# Designing an antibody Fv against ribosomal protein uL30

This site on uL30, a protein of the bacterial large ribosomal subunit, posed a mixed chemical problem. Flexible basic side chains, histidines, hydrophobic side chains and exposed backbone all shared one small surface, and a binder had to repay the cost of stripping water from whichever polar groups it covered. All structures and outcomes here were computed, and none was checked by experiment.

Target sequence: MKTTEHRKQQMADKQAGRIRVTQIGSPIGRRSDQRQTLIGLGLNKMHRVRELENTPAVRGMTTKVSHLVRVEEIG

Starting Fv: VH: QVQLQQPGTELVNPGASLKMSCKTSGYTFTDHWIHWVKQTPGQGLEWIGAIDPEDGETSYSQKFKGKATLTTDTSSSTAYMQLSSLTSEDSAVYYCAREESYGNMYWGQGTSVTVSS VL: QIVLTQSPSSLAVSVGEKVTLSCKSSQSLLFINNGNNALAWYQQKSGRSPKLLLHWNNKRASGVPDRFTGSGSGTDFTLTISSVKAEDLAVYYCQQYWDFLRTFGGGTKLEIK

This is the structural model for those sequences.
């Protein structure tokens, strides 16, 4: 059970690789946690683009600000 | 209340340049991009470009590079667009709009520009 | 460079009729991370500035009546007016903001007979 599912999960994570994240909305006038999440992604300006590893931490951050970013898989 | 104030009309001679204003109020000027849109009579809306008042960064539609120049004056919370070498094809209504979020903008009333023949 | 093609270019309908307006994009406008499409619909009445009707394809702007609905995804989008009123006389534009370089459709003129 866990061995086969574990291998599938590891292969999916490895396959995803990297993502391109573009800031499409501004957190101005919003709660500071959204601004801090954008800063944590390296996004400090509208239309700024960052290439990041597609990790659970990065996915958590992009989900938290999903209305402020566009996410594209690279590669 | 957010307001973008534009002059109502401008009558100009061919070959001249025109610098039109977009005076903003009711929000922090440097926090939001200002977009500019051209509308010709009987035609659609055309995006000209946008400027970030925070640092003066601009982006232009390819069609308007060399025709339009976007600037801002943060001390007066005013955005400007200059159109150069005017021809009758530049006769149009020009809107400024403040981006609040993607797809949601506050539009000025527009400046109707007539380039005399 | 995203081209939006609207159809029809114009139509005339009676009050109370259902109207559908098409907007087709040369590329997908879908944001995979949130499932939203970066498309807005604008209404413009004669002598007025454009007014936002819908953003993210199907989200009505504040104060927009529920007879206006957006549907579609990816490249094909539809604005529906379920029961046209006389005040709906306008030109309707779609606009994409998937790219910072924004583009508008050519518009659909709605007339009331």
């Amino acid at each position: 059970m866990k061995t086969t599912e574990h291998r599938k999960q590891q292969m999916a994570d490895k396959q995803a690789g990297r993502i391109r994240v573009t800031q499409i909305g501004s957190p101005i006038g919003r709660r500071s946690d959204q601004r801090q999440t954008l800063i944590g992604l390296g996004l400090n300006k509208m239309h700024r683009v960052r290439e990041l590893e597609n990790t659970p931490a990065v996915r958590g951050m992009t989900t938290k600000v999903s209305h402020l970013v566009r996410v594209e898989e690279i590669g | 209340q957010v307001q973008l104030q534009q002059p109502g009309t401008e009558l100009v001679n061919p070959g001249a340049s025109l610098k039109m204003s977009c005076k903003t109020s009711g929000y922090t000027f440097t926090d939001h991009w200002i977009h500019w849109v051209k509308q010709t009579p009987g035609q659609g809306l055309e995006w000209i470009g946008a400027i970030d008042p925070e640092d003066g960064e601009t982006s232009y539609s390819q069609k308007f590079k060399g025709k339009a120049t976007l600037t801002t004056d943060t001390s007066s919370s005013t955005a400007y667009m200059q159109l150069s070498s005017l021809t009758s094809e530049d006769s149009a209504v020009y809107y400024c709009a403040r981006e609040e979020s993607y797809g949601n903008m506050y539009w000025g009333q527009g400046t109707s520009v007539t380039v005399s023949s | 460079q995203i081209v939006l093609t609207q159809s029809p270019s114009s139509l005339a309908v009676s009050v109370g009729e259902k109207v559908t307006l098409s907007c087709k994009s040369s590329q997908s406008l879908l944001f995979i991370n949130n499932g939203n499409n970066a498309l807005a619909w604008y209404q413009q009445k004669s002598g007025r500035s454009p007014k936002l009707l819908l953003h993210w394809n199907n989200k009505r702007a504040s104060g927009v009546p529920d007879r206006f609905t957006g549907s579609g995804s990816g490249t094909d989008f539809t604005l529906t007016i379920s029961s046209v009123k006389a005040e709906d006389l306008a030109v309707y534009y779609c606009q994409q903001y998937w790219d910072f370089l924004r583009t508008f459709g050519g518009g659909t003129k709605l007339e009331i007979k």

The prefixes H: and L: mark the binder's heavy and light chains, each numbered sequentially, and residues without a prefix belong to the target.

In the starting model, H:Asp52, H:Asp55 and H:Glu57 of CDR-H2 formed salt bridges with Lys45. H:Trp33 lay against Met46 and His47, L:Phe100 against His47, and H:Asp31 against Ile28. L:Phe31 spanned Ile24 and Arg70, which also met L:Trp56 and L:Trp98, respectively. In CDR-L1, L:Asn33 and L:Asn34 hydrogen-bonded to target backbone. Each trial was built on and compared with the baseline, the best design so far.

## Trial 1

With H:Asp52His and L:Asn34Ile, predicted binding was reduced. H:Asp52 had paired with Lys45, and L:Asn34 had bonded to the Ser66 backbone. Histidine lacks the negative charge and isoleucine the polar side chain, so either loss could have mattered. The variant could not be placed reliably, leaving its contacts unknown.

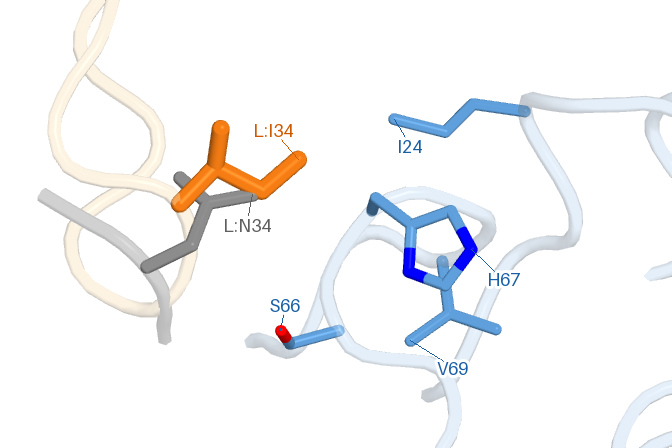
L:Asn34Ile near Ile24, Ser66, His67 and Val69, with the old side chain gray, the new one orange and target residues blue, as in all close-ups. Dashes in these pictures mark polar contacts in a single prediction; a bond that most other predictions lack is treated as absent in the text.

## Trial 2

The pair H:Asp31Leu and L:Asn33Asp came out behind in the prediction. H:Asp31 had rested on Ile28, while L:Asn33 had hydrogen-bonded to the backbone of Ser66, Val69 and Val71. No dependable complex emerged. Aspartate keeps the shape of asparagine but cannot donate to backbone carbonyls, a plausible liability here.

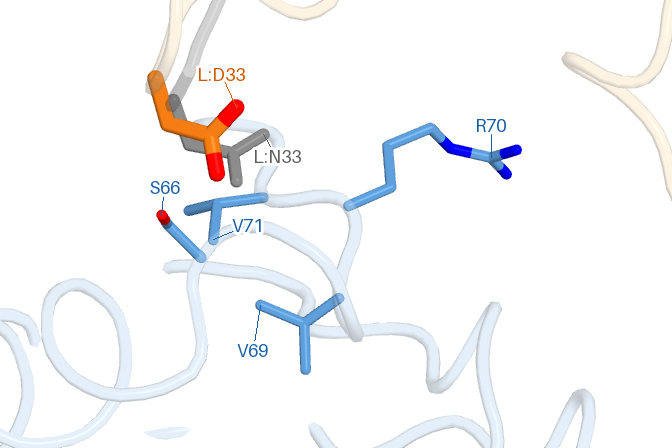
L:Asn33Asp laid onto the baseline pose beside Ser66, Val69, Arg70 and Val71.

## Trial 3

L:Phe31Gln with L:Asn33Met gave a poorer predicted binder, whose position on the target was uncertain. The substitutions removed both the ring covering Ile24 and Arg70 and the amide holding the nearby backbone. Methionine can fill space, but probably could not replace those hydrogen bonds.

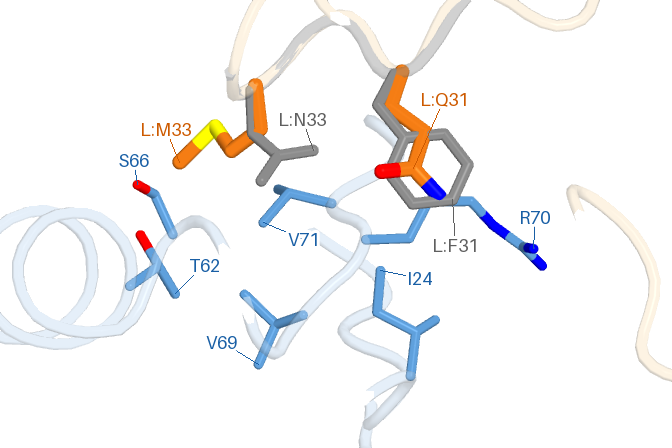
L:Asn33Met and L:Phe31Gln overlaid on the baseline pose, with Ile24, Ser66, Val69, Arg70 and Val71.

## Trial 4

When L:Asn33Asp was combined with L:Asp99Ala, predicted binding was weaker. L:Asp99 had only grazed Arg70, and the variant yielded no trustworthy geometry. Since this pair left the net charge unchanged, suspicion fell on the local chemistry of L:Asn33Asp, which it shared with trial 2.

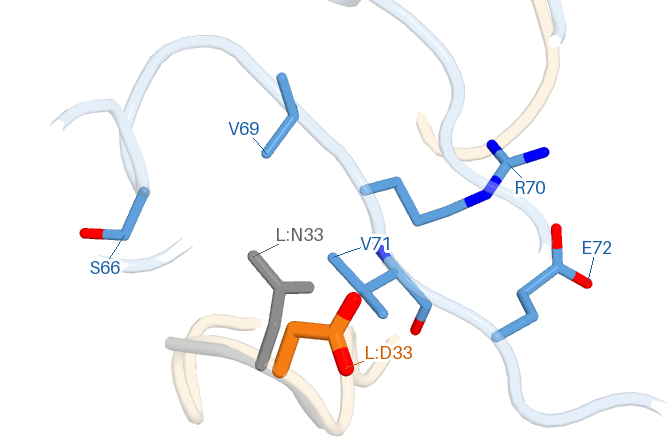
L:Asn33Asp superposed on the baseline pose near Ser66 and Val69 through Glu72.

## Trial 5

H:Asp52Glu and L:Asp99Glu left predicted binding essentially unchanged. H:Glu52 kept the packing and salt bridge with Lys45, and L:Glu99 remained at the fringe of Arg70. The flexible lysine apparently accommodated an extra methylene as long as the charge stayed. The starting design remained the baseline.

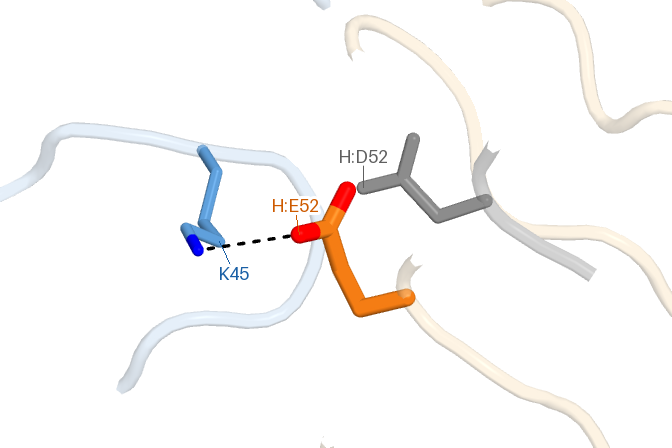
H:Asp52Glu beside Lys45.

## Trial 6

With H:Ser101His and L:Leu30Gln, predicted binding was improved, and both entered the baseline. H:Ser101 had made no consistent contact, whereas the larger histidine just reached Ser26 and Arg30 from CDR-H3. Neither L:Leu30 nor L:Gln30 engaged the target steadily. The added reach offered a possible explanation, although the contacts were faint and an indirect contribution from the glutamine could not be excluded.

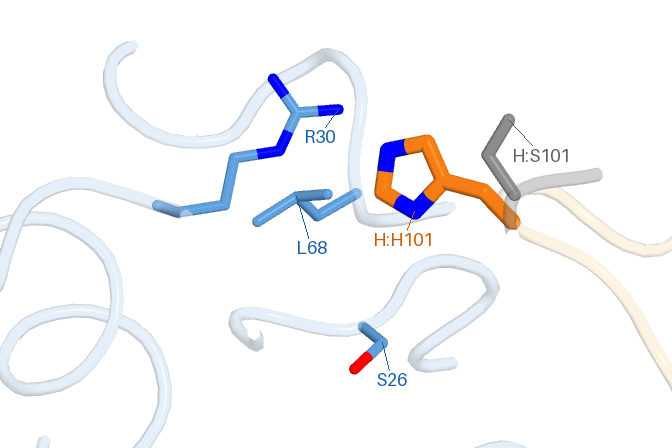
H:Ser101His with Ser26, Arg30 and Leu68.

## Trial 7

H:Glu57Asp together with L:Phe100Leu came out far ahead in the prediction, and both were carried forward. The shorter acid still paired with Lys45, and leucine took over the packing against His47. Nearby, H:Trp33 gained a hydrogen bond to the Met46 backbone. Smaller side chains of similar character may have let this region seat better, though the contacts changed too little to explain so large a gain fully.

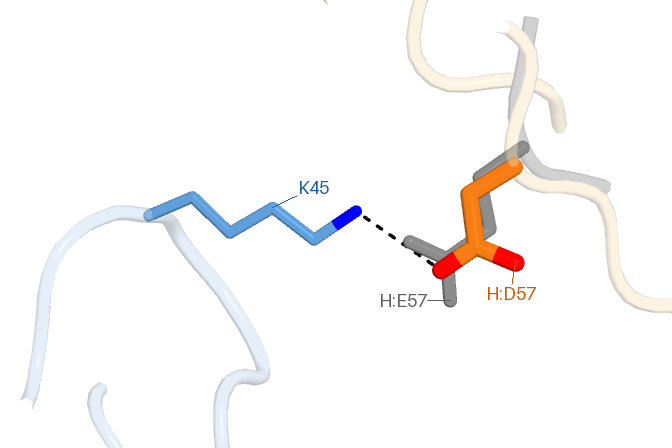
H:Glu57Asp next to Lys45.

## Trial 8

H:Ile34Met and H:Tyr102Asp produced a better predicted binder, which became the baseline. Neither H:Ile34 nor H:Met34 made persistent contact with the target. H:Tyr102 had lain against Gly25 and hydrogen-bonded to Arg30, whereas the aspartate merely brushed Ile24. These diminished contacts did not account for the improvement.

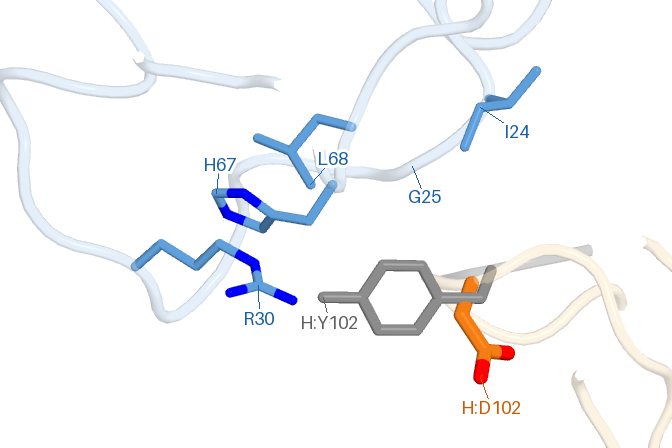
H:Tyr102Asp among Ile24, Gly25, Arg30, His67 and Leu68.

## Trial 9

After L:Phe31Trp and L:Leu100Gly, predicted binding was much weaker. Tryptophan retained Ile24 and Arg70 and added Val69, but glycine only skimmed Ile24 and His47. H:Glu99 also stopped packing against His47. H:His101 exchanged its backbone bond with Ser26 and its packing against Ile28 for a bond to the Ile28 backbone, and H:Trp33 gained contact with Met46. Uncovering His47 and disturbing CDR-H3 probably outweighed the additions.

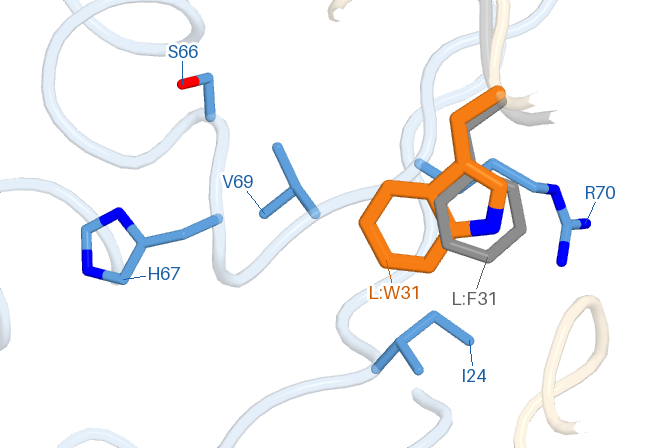
L:Phe31Trp with Ile24, Ser66, His67, Val69 and Arg70.

## Trial 10

The variant carrying H:Asp52Thr and H:Asp102Asn fell far behind in the prediction and had no well-defined binding mode. Threonine could not reproduce the salt bridge from H:Asp52 to Lys45, which seemed the likelier cost. H:Asp102 had only been glancing off Ile24, but losing its charge may also have mattered against this basic surface.

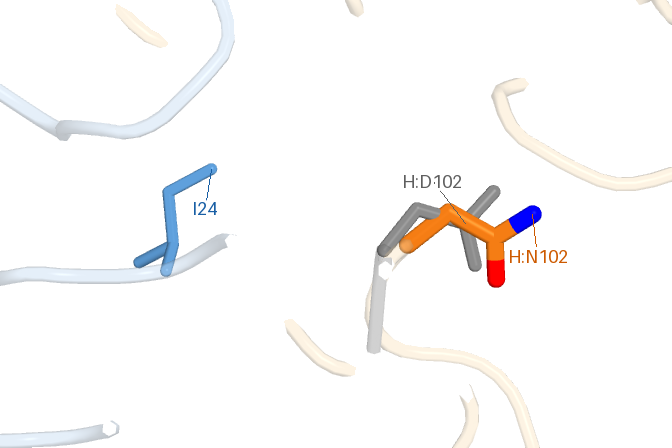
H:Asp102Asn placed on the baseline pose near Ile24.

## Trial 11

H:Asp55Phe plus H:Gly103Ala greatly reduced predicted binding. Phenylalanine lay against Lys45 in place of a salt bridge, and alanine added a light touch on Met46 to the existing one on Ile24. The polar network rearranged: H:Asp57 left Lys45 for Arg48, while H:Glu54 and the H:Thr30 backbone picked up Lys45. These replacements may have been inadequate, or the loss of glycine may have strained CDR-H3.

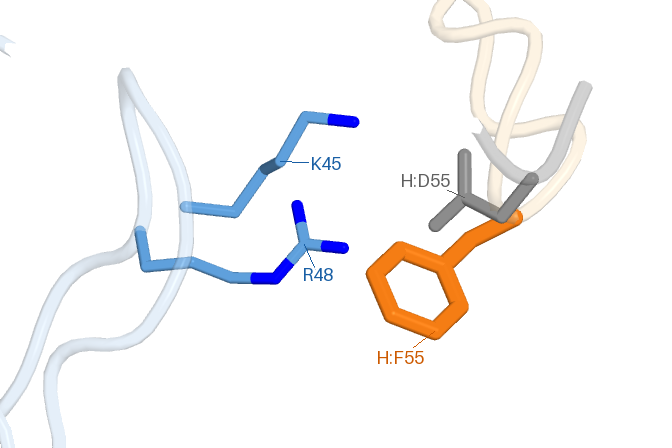
H:Asp55Phe beside Lys45 and Arg48.

## Trial 12

Introducing L:Asn33Tyr and L:Leu100Glu made a much poorer predicted binder. Its orientation was unresolved, but both substitutions were chemically drastic. A bulky ring replaced the compact amide fitted against target backbone, and a carboxylate, costly to bury, replaced the leucine against His47.

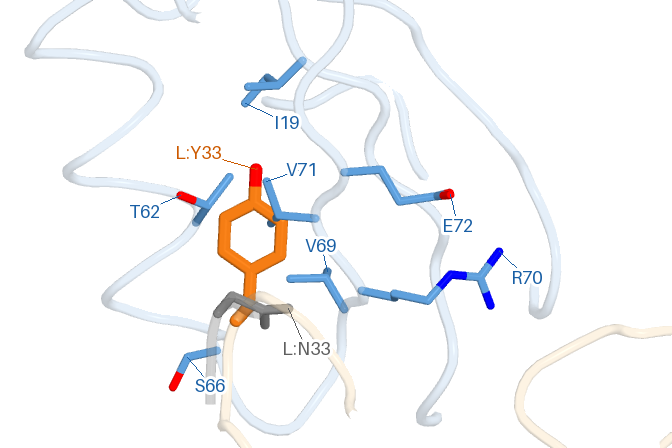
L:Asn33Tyr laid onto the baseline pose near Ile19, Thr62, Ser66 and Val69 through Glu72.

## Trial 13

With H:His101Ser and L:Trp98Asp, predicted binding was sharply reduced. In the baseline, H:His101 nestled against Ser26 and Ile28 and bonded backbone to backbone with Ser26. L:Trp98 lay along Arg70 and bonded to it through its own main chain. No reliable arrangement was found for the variant. Main-chain bonds can survive substitution, but the lost rings may have supplied the packing that positioned them.

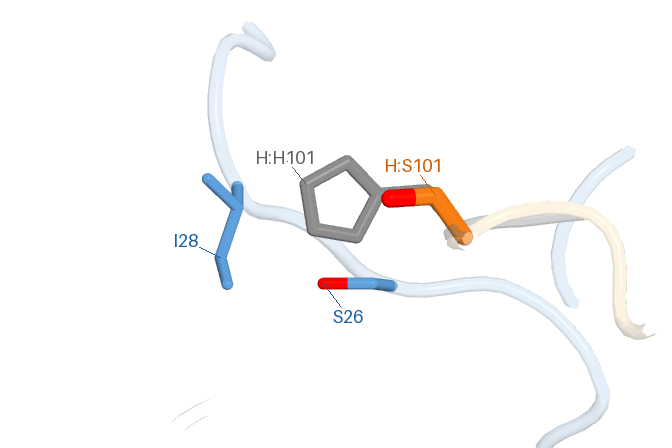
H:His101Ser with Ser26 and Ile28.

## Trial 14

H:Asp57Leu paired with L:Phe31Ile came out far behind in the prediction. Leucine gave up the Lys45 salt bridge and found no lasting partner. Isoleucine kept Ile24 but lost Arg70, suggesting that hydrophobicity alone did not replace a flat ring, which can lie along an arginine side chain.

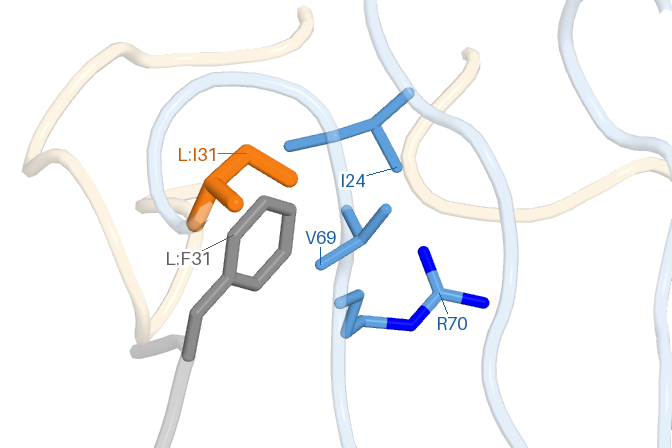
L:Phe31Ile near Ile24, Val69 and Arg70.

## Trial 15

For H:Asp57Met with L:Asn33Ser, predicted binding was far weaker. Methionine made no stable contact where aspartate had held Lys45, and serine lost the asparagine's backbone bonds and its packing against Arg70 and Val71, only grazing Thr63. The Fv shifted, separating H:Asp31 from Ile28, H:Trp33 from His47 and H:Asp55 from Lys45. One or both original residues probably helped hold the whole interface in register.

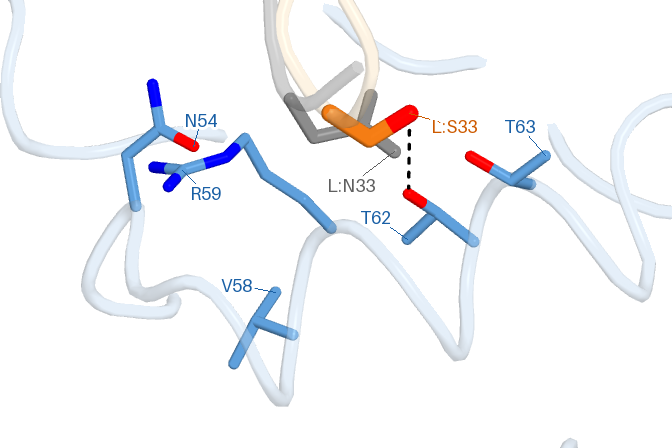
L:Asn33Ser, with the baseline binder laid onto the variant's pose, near target Asn54, Val58, Arg59, Thr62 and Thr63.

## Trial 16

H:Asp57Glu and L:Phe31Asn yielded a poorer predicted binder. Glutamate kept the Lys45 salt bridge and added another to Arg48. L:Asn31 retained Arg70 but lost Ile24, while L:Asn33 and L:Asn34 stopped packing against Arg70 and Ser66, respectively. A looser CDR-L1 was a reasonable explanation, though reversing part of trial 7 may have contributed.

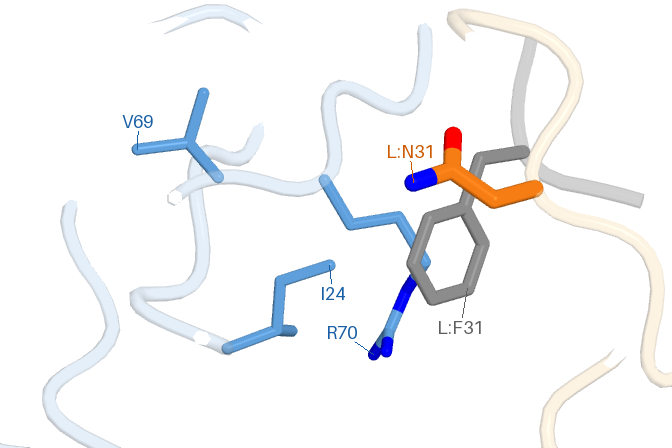
L:Phe31Asn beside Ile24, Val69 and Arg70.

## Trial 17

With H:Glu99Val and L:Ile32Val, predicted binding was greatly reduced. H:Glu99 had hydrogen-bonded to and rested against His47, and L:Ile32 had just reached Val71, but neither valine held a contact. H:Glu54 replaced H:Asp57 at Lys45, and H:His101 lost its packing against Ser26. Depriving His47 of a polar partner seemed the larger cost.

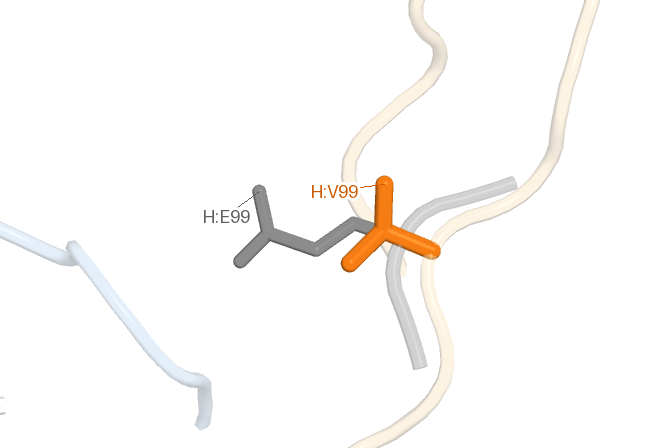
H:Glu99Val, with the baseline binder laid onto the variant's pose and no target residue near enough to be drawn.

## The final design

The best design was the baseline established in trial 8, carrying H:Ile34Met, H:Glu57Asp, H:Ser101His, H:Tyr102Asp, L:Leu30Gln and L:Phe100Leu. Its predicted binding was much stronger than that of the start, and its interface was modelled with moderate confidence.

Final Fv: VH: QVQLQQPGTELVNPGASLKMSCKTSGYTFTDHWMHWVKQTPGQGLEWIGAIDPEDGDTSYSQKFKGKATLTTDTSSSTAYMQLSSLTSEDSAVYYCAREEHDGNMYWGQGTSVTVSS VL: QIVLTQSPSSLAVSVGEKVTLSCKSSQSLQFINNGNNALAWYQQKSGRSPKLLLHWNNKRASGVPDRFTGSGSGTDFTLTISSVKAEDLAVYYCQQYWDLLRTFGGGTKLEIK

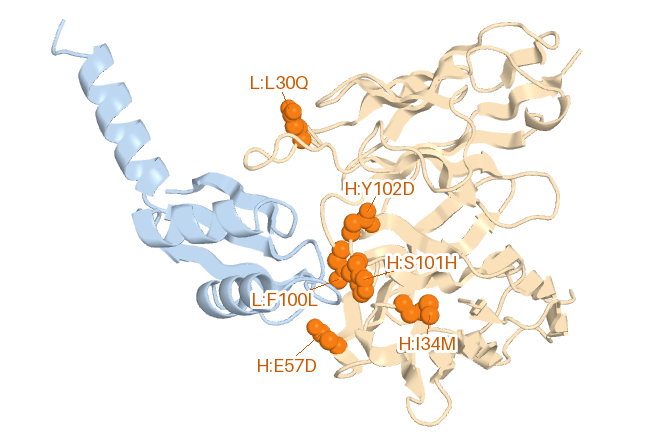
The final complex, with the target pale blue, the binder pale orange and side chains that differ from the start as orange spheres.

## What the predictions favored

Because substitutions always came in pairs, preferences at individual positions remained inferences. Around Lys45, the predictions favored a cluster of acids: H:Asp52, H:Asp55 and H:Asp57. Glutamate was tolerated in place of H:Asp52, while the shorter H:Asp57 accompanied the largest gain. Against the backbone of Ser66, Val69 and Val71, they favored the small neutral amide of L:Asn33, supported at Ser66 by L:Asn34.

Between these polar anchors, they favored packing of the appropriate size. L:Phe31 covered both Ile24 and Arg70, flanked by L:Trp56 and L:Trp98. His47 was best served by H:Trp33, a medium-sized hydrophobe in L:Leu100 and a hydrogen-bonding partner in H:Glu99, while the ring of H:His101 suited Ser26 and Ile28.

The predictions argued against removing a carboxylate from the Lys45 cluster, replacing L:Asn33 or L:Phe31, stripping the rings from H:His101 and L:Trp98, or leaving His47 without its hydrophobic and polar neighbors. Extra contacts elsewhere did not rescue variants that gave up these features.